# Fitting a minibinder to a phospholipase A2 inhibitor

How does a small helical protein cover a broad, oily surface with charged groups scattered around it? That is the problem posed by phospholipase A2 inhibitor gamma subunit B from the snake Gloydius brevicaudus siniticus, where strands, loops and helices all contribute nonpolar side chains to the site.

Target sequence: LECEVCMQPGKRCNGSMMTCKDNEDTCVMFQTEVIRAPLSFTFTSKMCSTSDTCHLDYVETNLPYELAVRSRRACCVGDECKTMPPVVLEHHDNRYNGLHCPGCIGFGSHECNEKLVSCRDTENQCLSLIGKNFDFVADDITIKGCATESLCSLLQKKIFSAIGEFDLDVKCTPVFPQSSQ

Starting binder, 63 residues: MMNFNKKEYFKFRSEIKQPESIQKEFSKAYNAGDKEKLKELEEILDLLIKIGFLFQVLLALFS

Here is the predicted structure of the unmutated complex.
């Protein structure tokens, strides 16, 4: 299988065709938006992938400081990739859903001050992501917030090659409406 | 290869600053002489780029 491979800012990307690994049976295109009003940006990626992730078409996480990440993906093979419509991130409900999770963003520190984050749309998981030995900003990263179940499913799928370069601990806990007390 | 390293981070950072929508917000605050807004925008942009790079790599690794 050959797939286009690219990653570029904006709603489109173009790249070279690359031969996929033996276990990769689909091409994937995904578009990701990162938002903290009034600023936002979008980037588009195309690569080889496995078809078992194709049903996880929309993911979202809401983090402290009114920061949100949303991403949508679609899979294709062969010539259908040439006629595939753009992946579109519009028409998602931005309304709060009444659930809350602890939220935190920390770079280079083991501590970060947790704040409650109001969950939106279909977010029903509290995400805790702890990374160590990252080179790009600091050694340690802590991210907590609301997440869709689909995002948790994607992040908890690890491959052995990624483990050797950094430590990543992903935990998701279902969140429920607070009972009356 | 998608890796969490400084080289890939600074490449991503450079690319994200190019879009007109980002530059438009900074130009608006600059033309209004709003120094507090400019400082706020810089802090927001720095956070957006860090989180965007993190999720760019994560979503690519687990695709």
């Amino acid at each position: 299988l050959e797939c286009e491979v690219c990653m570029q800012p904006g709603k489109r990307c173009n790249g070279s065709m690359m031969t996929c690994k033996d276990n990769e049976d689909t091409c994937v295109m995904f578009q990701t938006e990162v938002i903290r009003a009034p600023l936002s940006f979008t980037f588009t990626s195309k690569m080889c992938s496995t078809s078992d992730t194709c049903h996880l078409d929309y993911v979202e996480t809401n983090l402290p400081y009114e920061l949100a990440v949303r991403s949508r993906r679609a899979c294709c093979v062969g010539d259908e990739c040439k006629t595939m419509p753009p992946v579109v991130l519009e028409h998602h409900d931005n309304r709060y859903n009444g659930l809350h999770c602890p939220g935190c963003i920390g770079f280079g520190s083991h501590e970060c001050n947790e704040k409650l984050v109001s969950c939106r749309d279909t977010e029903n998981q509290c995400l805790s992501l702890i990374g160590k030995n990252f080179d790009f900003v600091a050694d340690d990263i802590t991210i907590k917030g609301c997440a869709t179940e689909s995002l948790c499913s994607l992040l908890q799928k690890k491959i052995f090659s990624a483990i050797g370069e950094f430590d990543l601990d992903v935990k998701c806990t279902p969140v429920f409406p607070q009972s009356s007390q | 290869m998608m890796n969490f390293n400084k080289k890939e981070y600074f490449k991503f950072r450079s690319e994200i600053k190019q879009p007109e929508s980002i530059q438009k917000e900074f130009s608006k605050a600059y033309n209004a002489g709003d120094k507090e807004k400019l400082k706020e925008l810089e802090e927001i942009l720095d956070l957006l780029i860090k989180i965007g790079f993190l999720f760019q790599v994560l979503l690519a690794l687990f695709s």

Every structure and binding outcome here is computed, not measured. The binder has three helices, and the third supplies most of the interface. Each mutant is made from the running best and compared with it. Substitutions always refer to the binder, and target residues are marked as such.

## 1. F53Y and L61K

Which label fits F53Y with L61K: beneficial, detrimental or neutral?

Result: Detrimental to predicted binding. Binder Y53 still meets target F136, and binder K61 still meets target F166. Each brings a polar group to a nonpolar contact, but with the partners unchanged, the cause of the decline is unclear.

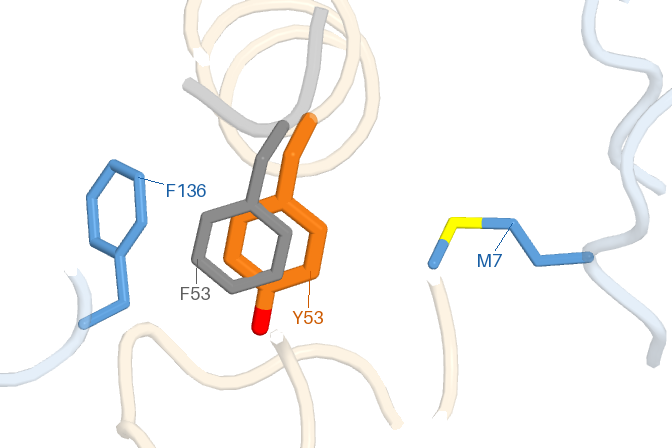
F53Y near target M7 and F136, with the old side chain gray, the new one orange and target residues blue. Dashes in these pictures mark polar contacts in a single prediction; the text follows the consensus of the predictions, so the two can differ.

## 2. I51M and L61Y

What would you anticipate from I51M with L61Y?

Result: A decline in modelled binding. Binder position 51 keeps target L67 but trades target L63 and I105 for F107 and I143. The tyrosine keeps target F166 and adds S161. Branched isoleucine may fit its patch better than flexible methionine, though neither substitution is tested alone.

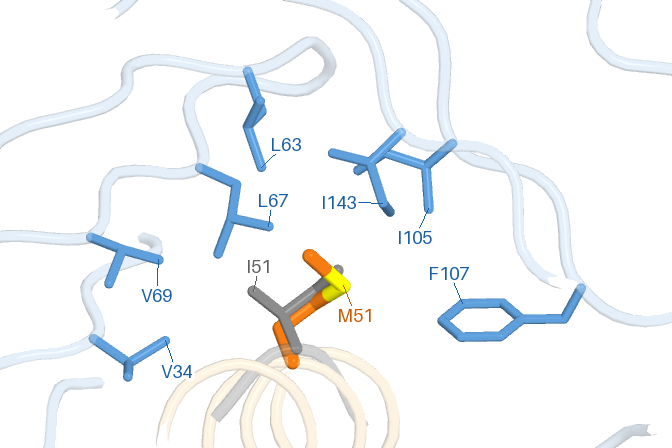
I51M among target L63, L67, I105, F107 and I143.

## 3. N3H and N5L

Does the mutant carrying N3H and N5L lose or gain affinity relative to the running best?

Result: Neither, by prediction. The histidine finds no lasting partner. The leucine settles against target F136 and F166, while binder L61 loses target F166, so contact may simply be redistributed.

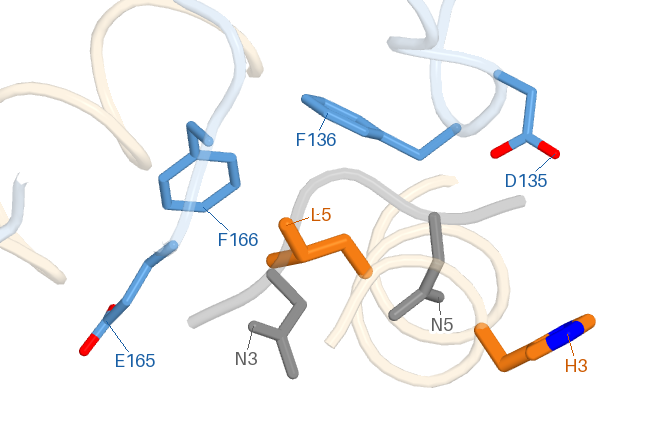
N5L and N3H near target D135, F136, E165 and F166.

## 4. Y9V and I49M

Do Y9V and I49M together raise binding?

Result: They don't; they lower computed binding. The methionine firms up a marginal contact with target F41, but the valine gives up the tyrosine's contact with target F136. Losing that aromatic pairing is one possible cost.

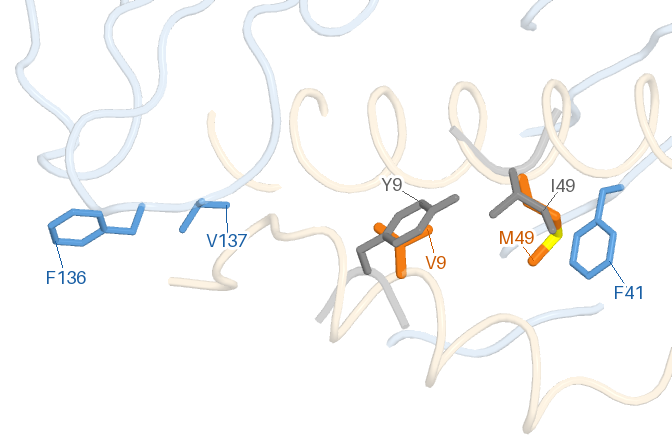
I49M and Y9V with target F41, F136 and V137.

## 5. N3K, S21N, L47E and F62L

Would N3K, S21N, L47E and F62L tighten or loosen the grip on the target?

Result: Likely neither, as modelled. Binder N21 forms hydrogen bonds with target S40, binder E47 makes a salt bridge with target R36, and the lysine stays unengaged. Meanwhile, the smaller side chain at binder position 62 keeps target L155 but loses L154, K158 and L168. Polar gains may offset lost packing.

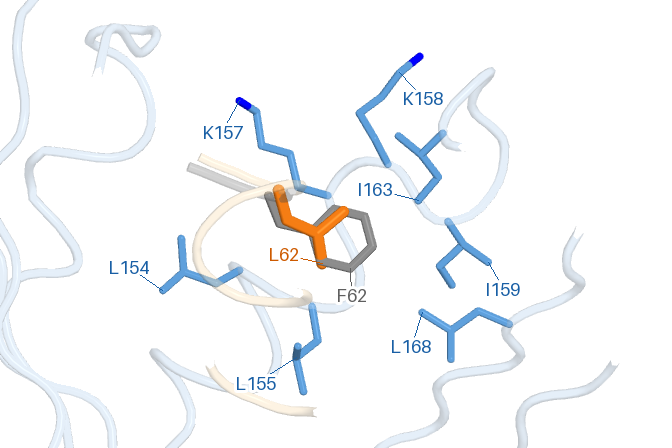
F62L beside target L154, L155, K158 and L168.

## 6. N5M and L47W

Is N5M with L47W beneficial, detrimental or neutral?

Result: Detrimental, the prediction says. The methionine reaches target F136, and the tryptophan adds target R36 and F107 to L67 and I105. However, binder L48 loses target R36, and binder I22 loses target L39. The bulky ring may disturb its neighbours, though the contacts do not settle the cause.

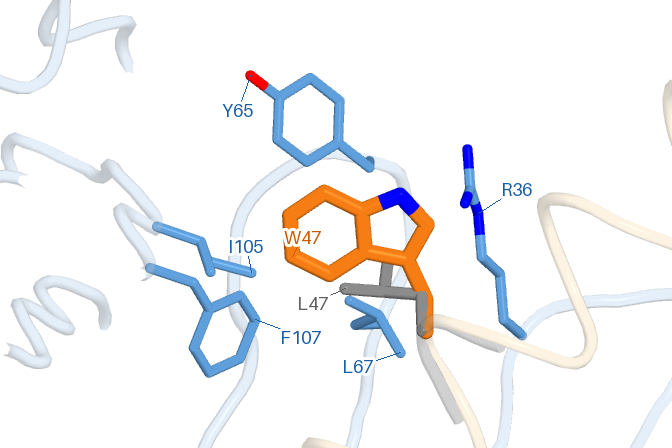
L47W among target R36, L67, I105 and F107.

## 7. M2Y and K37I

If you try M2Y with K37I, what do you expect for binding?

Result: Essentially no predicted change. The tyrosine keeps target M7, adds M47 and forms a hydrogen bond to the target backbone at C6. The isoleucine has no steady partner. Elsewhere, binder F62 slips from target K158 and L168, perhaps cancelling any gain.

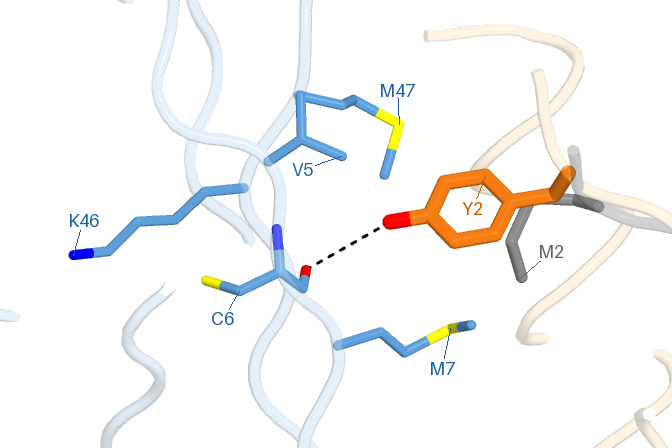
M2Y beside target C6, M7 and M47.

## 8. M2R, I16Y, L48W and G52M

Can you tell me whether M2R, I16Y, L48W and G52M together gain or lose affinity?

Result: They lose a great deal of predicted affinity. The arginine trades target M7 for a salt bridge with target E24, and the tyrosine loses target P9. Binder W48 forms a hydrogen bond to the backbone of target V34 but loses target I35 and R36.

Binder W48 and M52 both press against target V34 and F41, while binder E25, L41 and I44 all lose target L39. Crowding that displaces this stretch of the target is a reasonable inference, though no single substitution can be blamed.

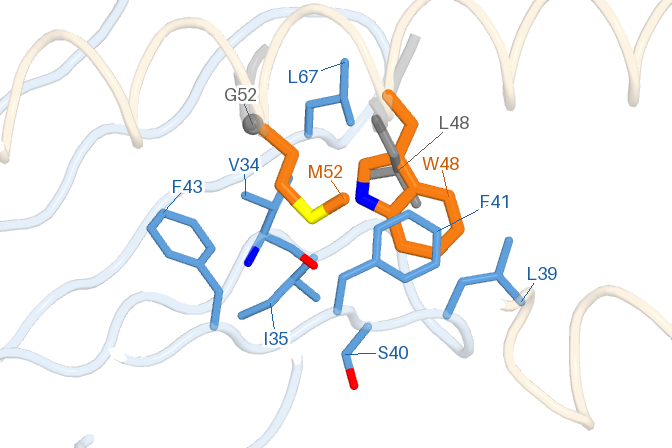
L48W and G52M against target V34, L39, F41, F43 and L67.

## 9. M2F and Q56F

Would you say that M2F with Q56F raises binding?

Result: It does, slightly, in the prediction. Binder F2 spreads beyond target M7 to V5, C6 and M47. Binder F56 keeps the glutamine's partners, target M7 and F43. Both rings plausibly suit these nonpolar surroundings, and both carry forward as this mutant replaces the starting design as the running best.

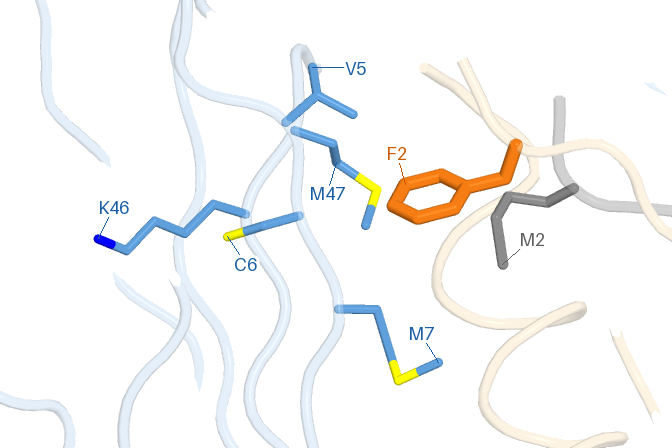
M2F beside target V5, C6, M7 and M47.

## 10. F2I and F56Q

Would F2I with F56Q tighten or loosen the hold?

Result: Probably neither, as computed. The isoleucine keeps target M7 and M47 but loses V5 and C6, and the restored glutamine still meets target M7 and F43. Neither ring appears essential, which fits the small size of the previous gain. The running best keeps both phenylalanines.

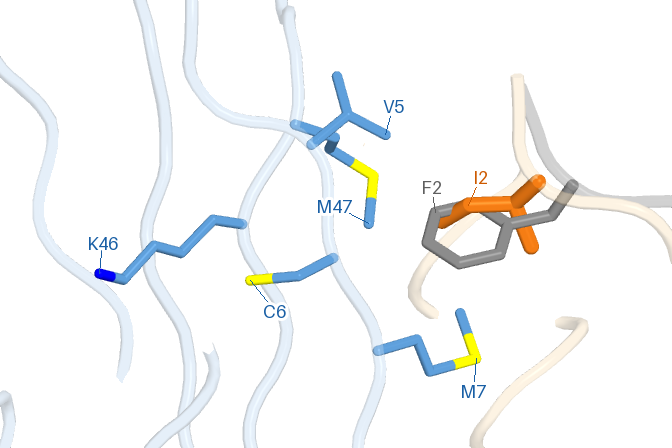
F2I near target V5, C6, M7 and M47.

## 11. E15Q and L61K

How would you label E15Q with L61K: beneficial, detrimental or neutral?

Result: Neutral for modelled binding. The glutamine stays against target P9. The lysine keeps target F166 and adds a salt bridge with target E165, while binder F2 loses target V5 and M47. Pairing charges means stripping away some of their water, which may limit the reward. This mutant is set aside.

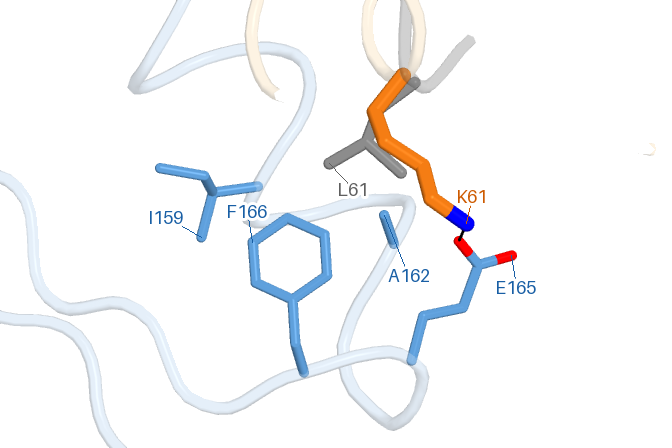
L61K near target I159, A162, E165 and F166.

## 12. F55Y and L59A

What outcome would you anticipate for F55Y with L59A?

Result: A decline in predicted binding. The tyrosine loses target T61, keeps V69, reaches F30, T32 and V59, and forms a hydrogen bond with target S71. The alanine still touches target F30, but has less surface to offer than leucine. Either accommodating the hydroxyl or leaving a cavity could outweigh the new contacts.

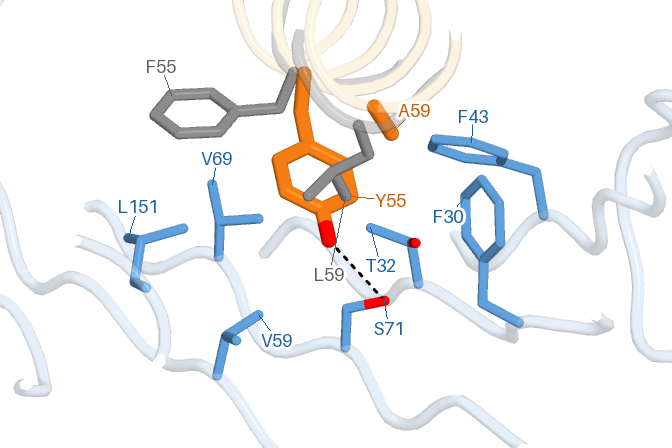
F55Y and L59A among target F30, T32, V59, V69 and S71.

## 13. E8S, E15Q, P19V and L61K

Does the mutant with E8S, E15Q, P19V and L61K lose or gain affinity?

Result: It gains predicted affinity, and all four substitutions enter the running best. The serine and lysine have no stable partner, the glutamine stays on target P9, and the valine only grazes target P9 and F41. Because E15Q with L61K is neutral in mutant 11, the difference points to E8S, P19V or their interplay with that pair. The contacts do not explain it.

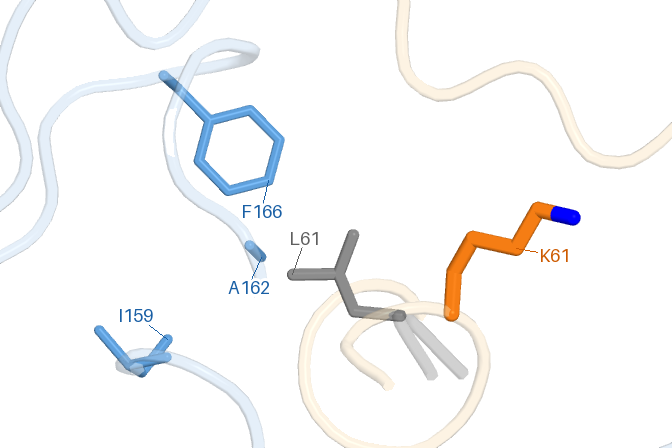
L61K with target I159, A162 and F166.

## 14. F2M and I16L

Do F2M and I16L raise binding?

Result: They don't; computed binding is flat. The methionine keeps target M7, and the leucine keeps target F41 while adding F43. Both exchanges preserve nonpolar character, which may be why they are tolerated. Neither is kept.

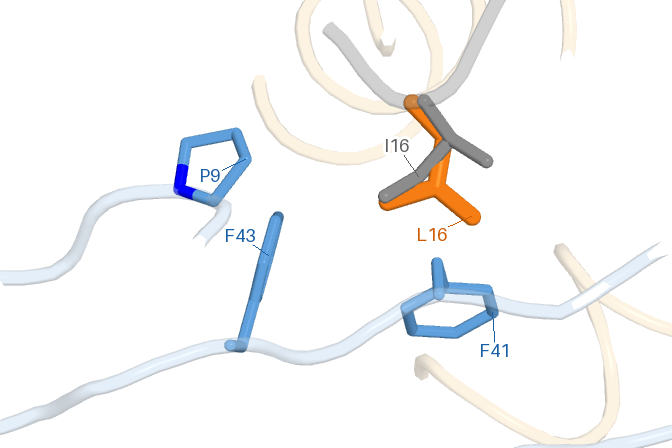
I16L beside target P9, F41 and F43.

## 15. E36K and D46E

Would E36K with D46E tighten or loosen the grip?

Result: Tighten it, by prediction, and this mutant becomes the running best. Both positions lie in the third helix, and neither steadily touches the target before or after. Elsewhere, binder F2 regains target M47 and binder F12 regains target M7, while binder F62 loses target K158 and A162. An indirect effect of charge or helix stability is possible, but no direct contact explains the gain.

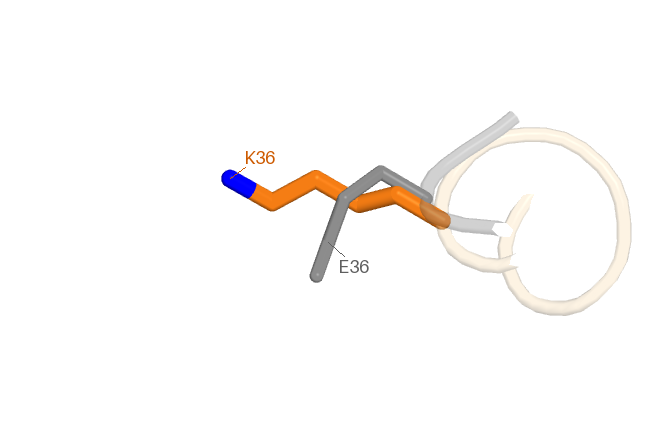
E36K, with no target residue close enough to be drawn.

## 16. M1G and F2Q

Beneficial, detrimental or neutral: which describes M1G with F2Q?

Result: Neutral, as modelled. The glycine only brushes target M18. The glutamine keeps target V5 but gives up C6, M7 and M47. Shedding that packing at no clear cost suggests that the binder's opening loop contributes little. The running best stands.

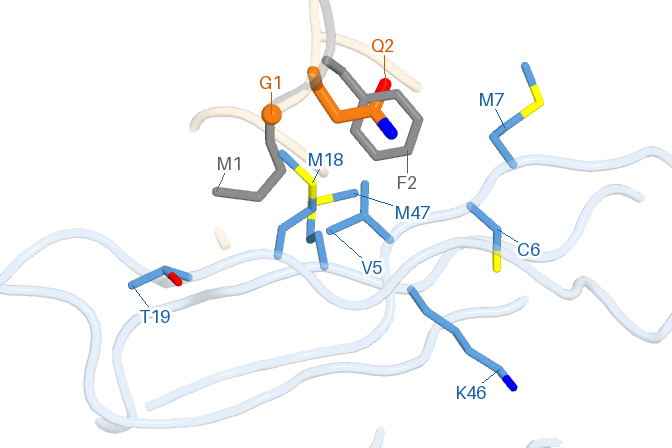
F2Q and M1G near target V5, C6, M7, M18 and M47.

## 17. F2L, Q15I, L47E and L48T

What would you expect from F2L, Q15I, L47E and L48T together?

Result: A decline in computed binding. Binder L2 disengages, while binder I15 keeps target P9 and adds F43. Binder E47 pairs with target R36 but loses target L67 and I105. Binder T48 only skims the patch where leucine meets target V34, I35, R36, L39 and L67. Since L47E is tolerated within mutant 5, the small, polar threonine is a natural suspect, though it is not isolated.

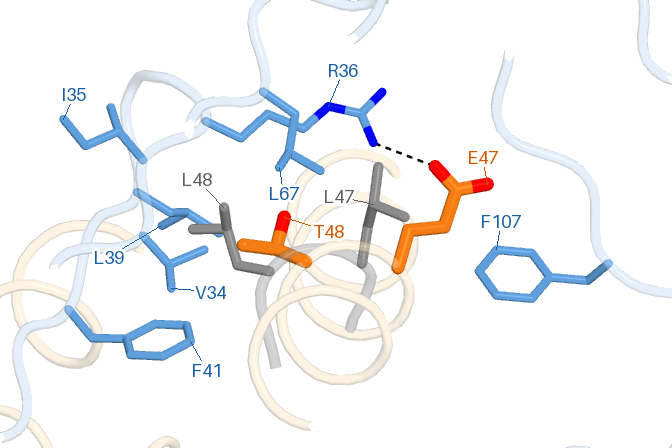
L48T and L47E among target V34, I35, R36, L39 and L67.

## What this target wants

The overall best is mutant 15, which carries M2F, E8S, E15Q, P19V, E36K, D46E, Q56F and L61K. Its predicted binding is far better than that of the starting design, and its interface is modelled with confidence.

Final binder: MFNFNKKSYFKFRSQIKQVESIQKEFSKAYNAGDKKKLKELEEILELLIKIGFLFFVLLAKFS

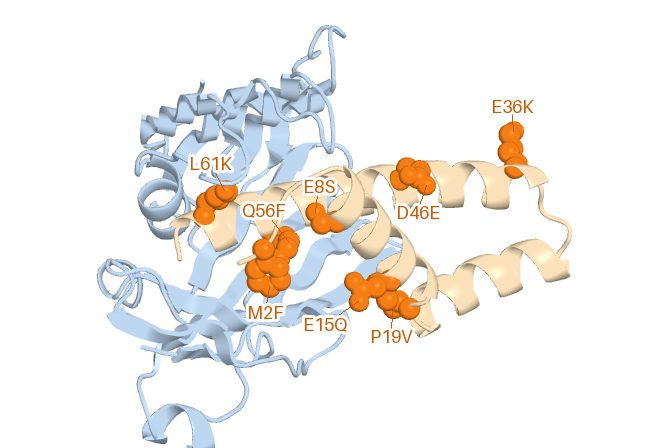
The final complex, with the target pale blue, the binder pale orange and side chains that differ from the start as orange spheres.

The predictions favor a closely fitted nonpolar face on the third helix. Binder L47, L48 and I51 cover the region of target V34, L39, L67 and I105. Binder L54 meets target F134, I141 and I143; binder F55 and L59 meet target V69 and F30, respectively; and binder L58 and F62 reach target L155 and L168. Around this core, binder Y9 and F53 offer rings to target F136, while binder F12 and I16 cover target F41.

Binder position 2 accepts varied side chains, and position 56 accepts glutamine or phenylalanine. The clearer predicted gains come from combinations involving positions with little direct contact, so those are worth exploring once the core fits.

The predictions argue against adding bulk around binder positions 47, 48 and 52, shrinking Y9, L48 or L59, exchanging I51 for methionine, and adding hydroxyls to F53 or F55, although each warning comes from combined substitutions. No mutant with a new salt bridge or hydrogen bond at a substituted position outperforms the running best, so the predictions favor preserving the nonpolar fit over adding polar contacts.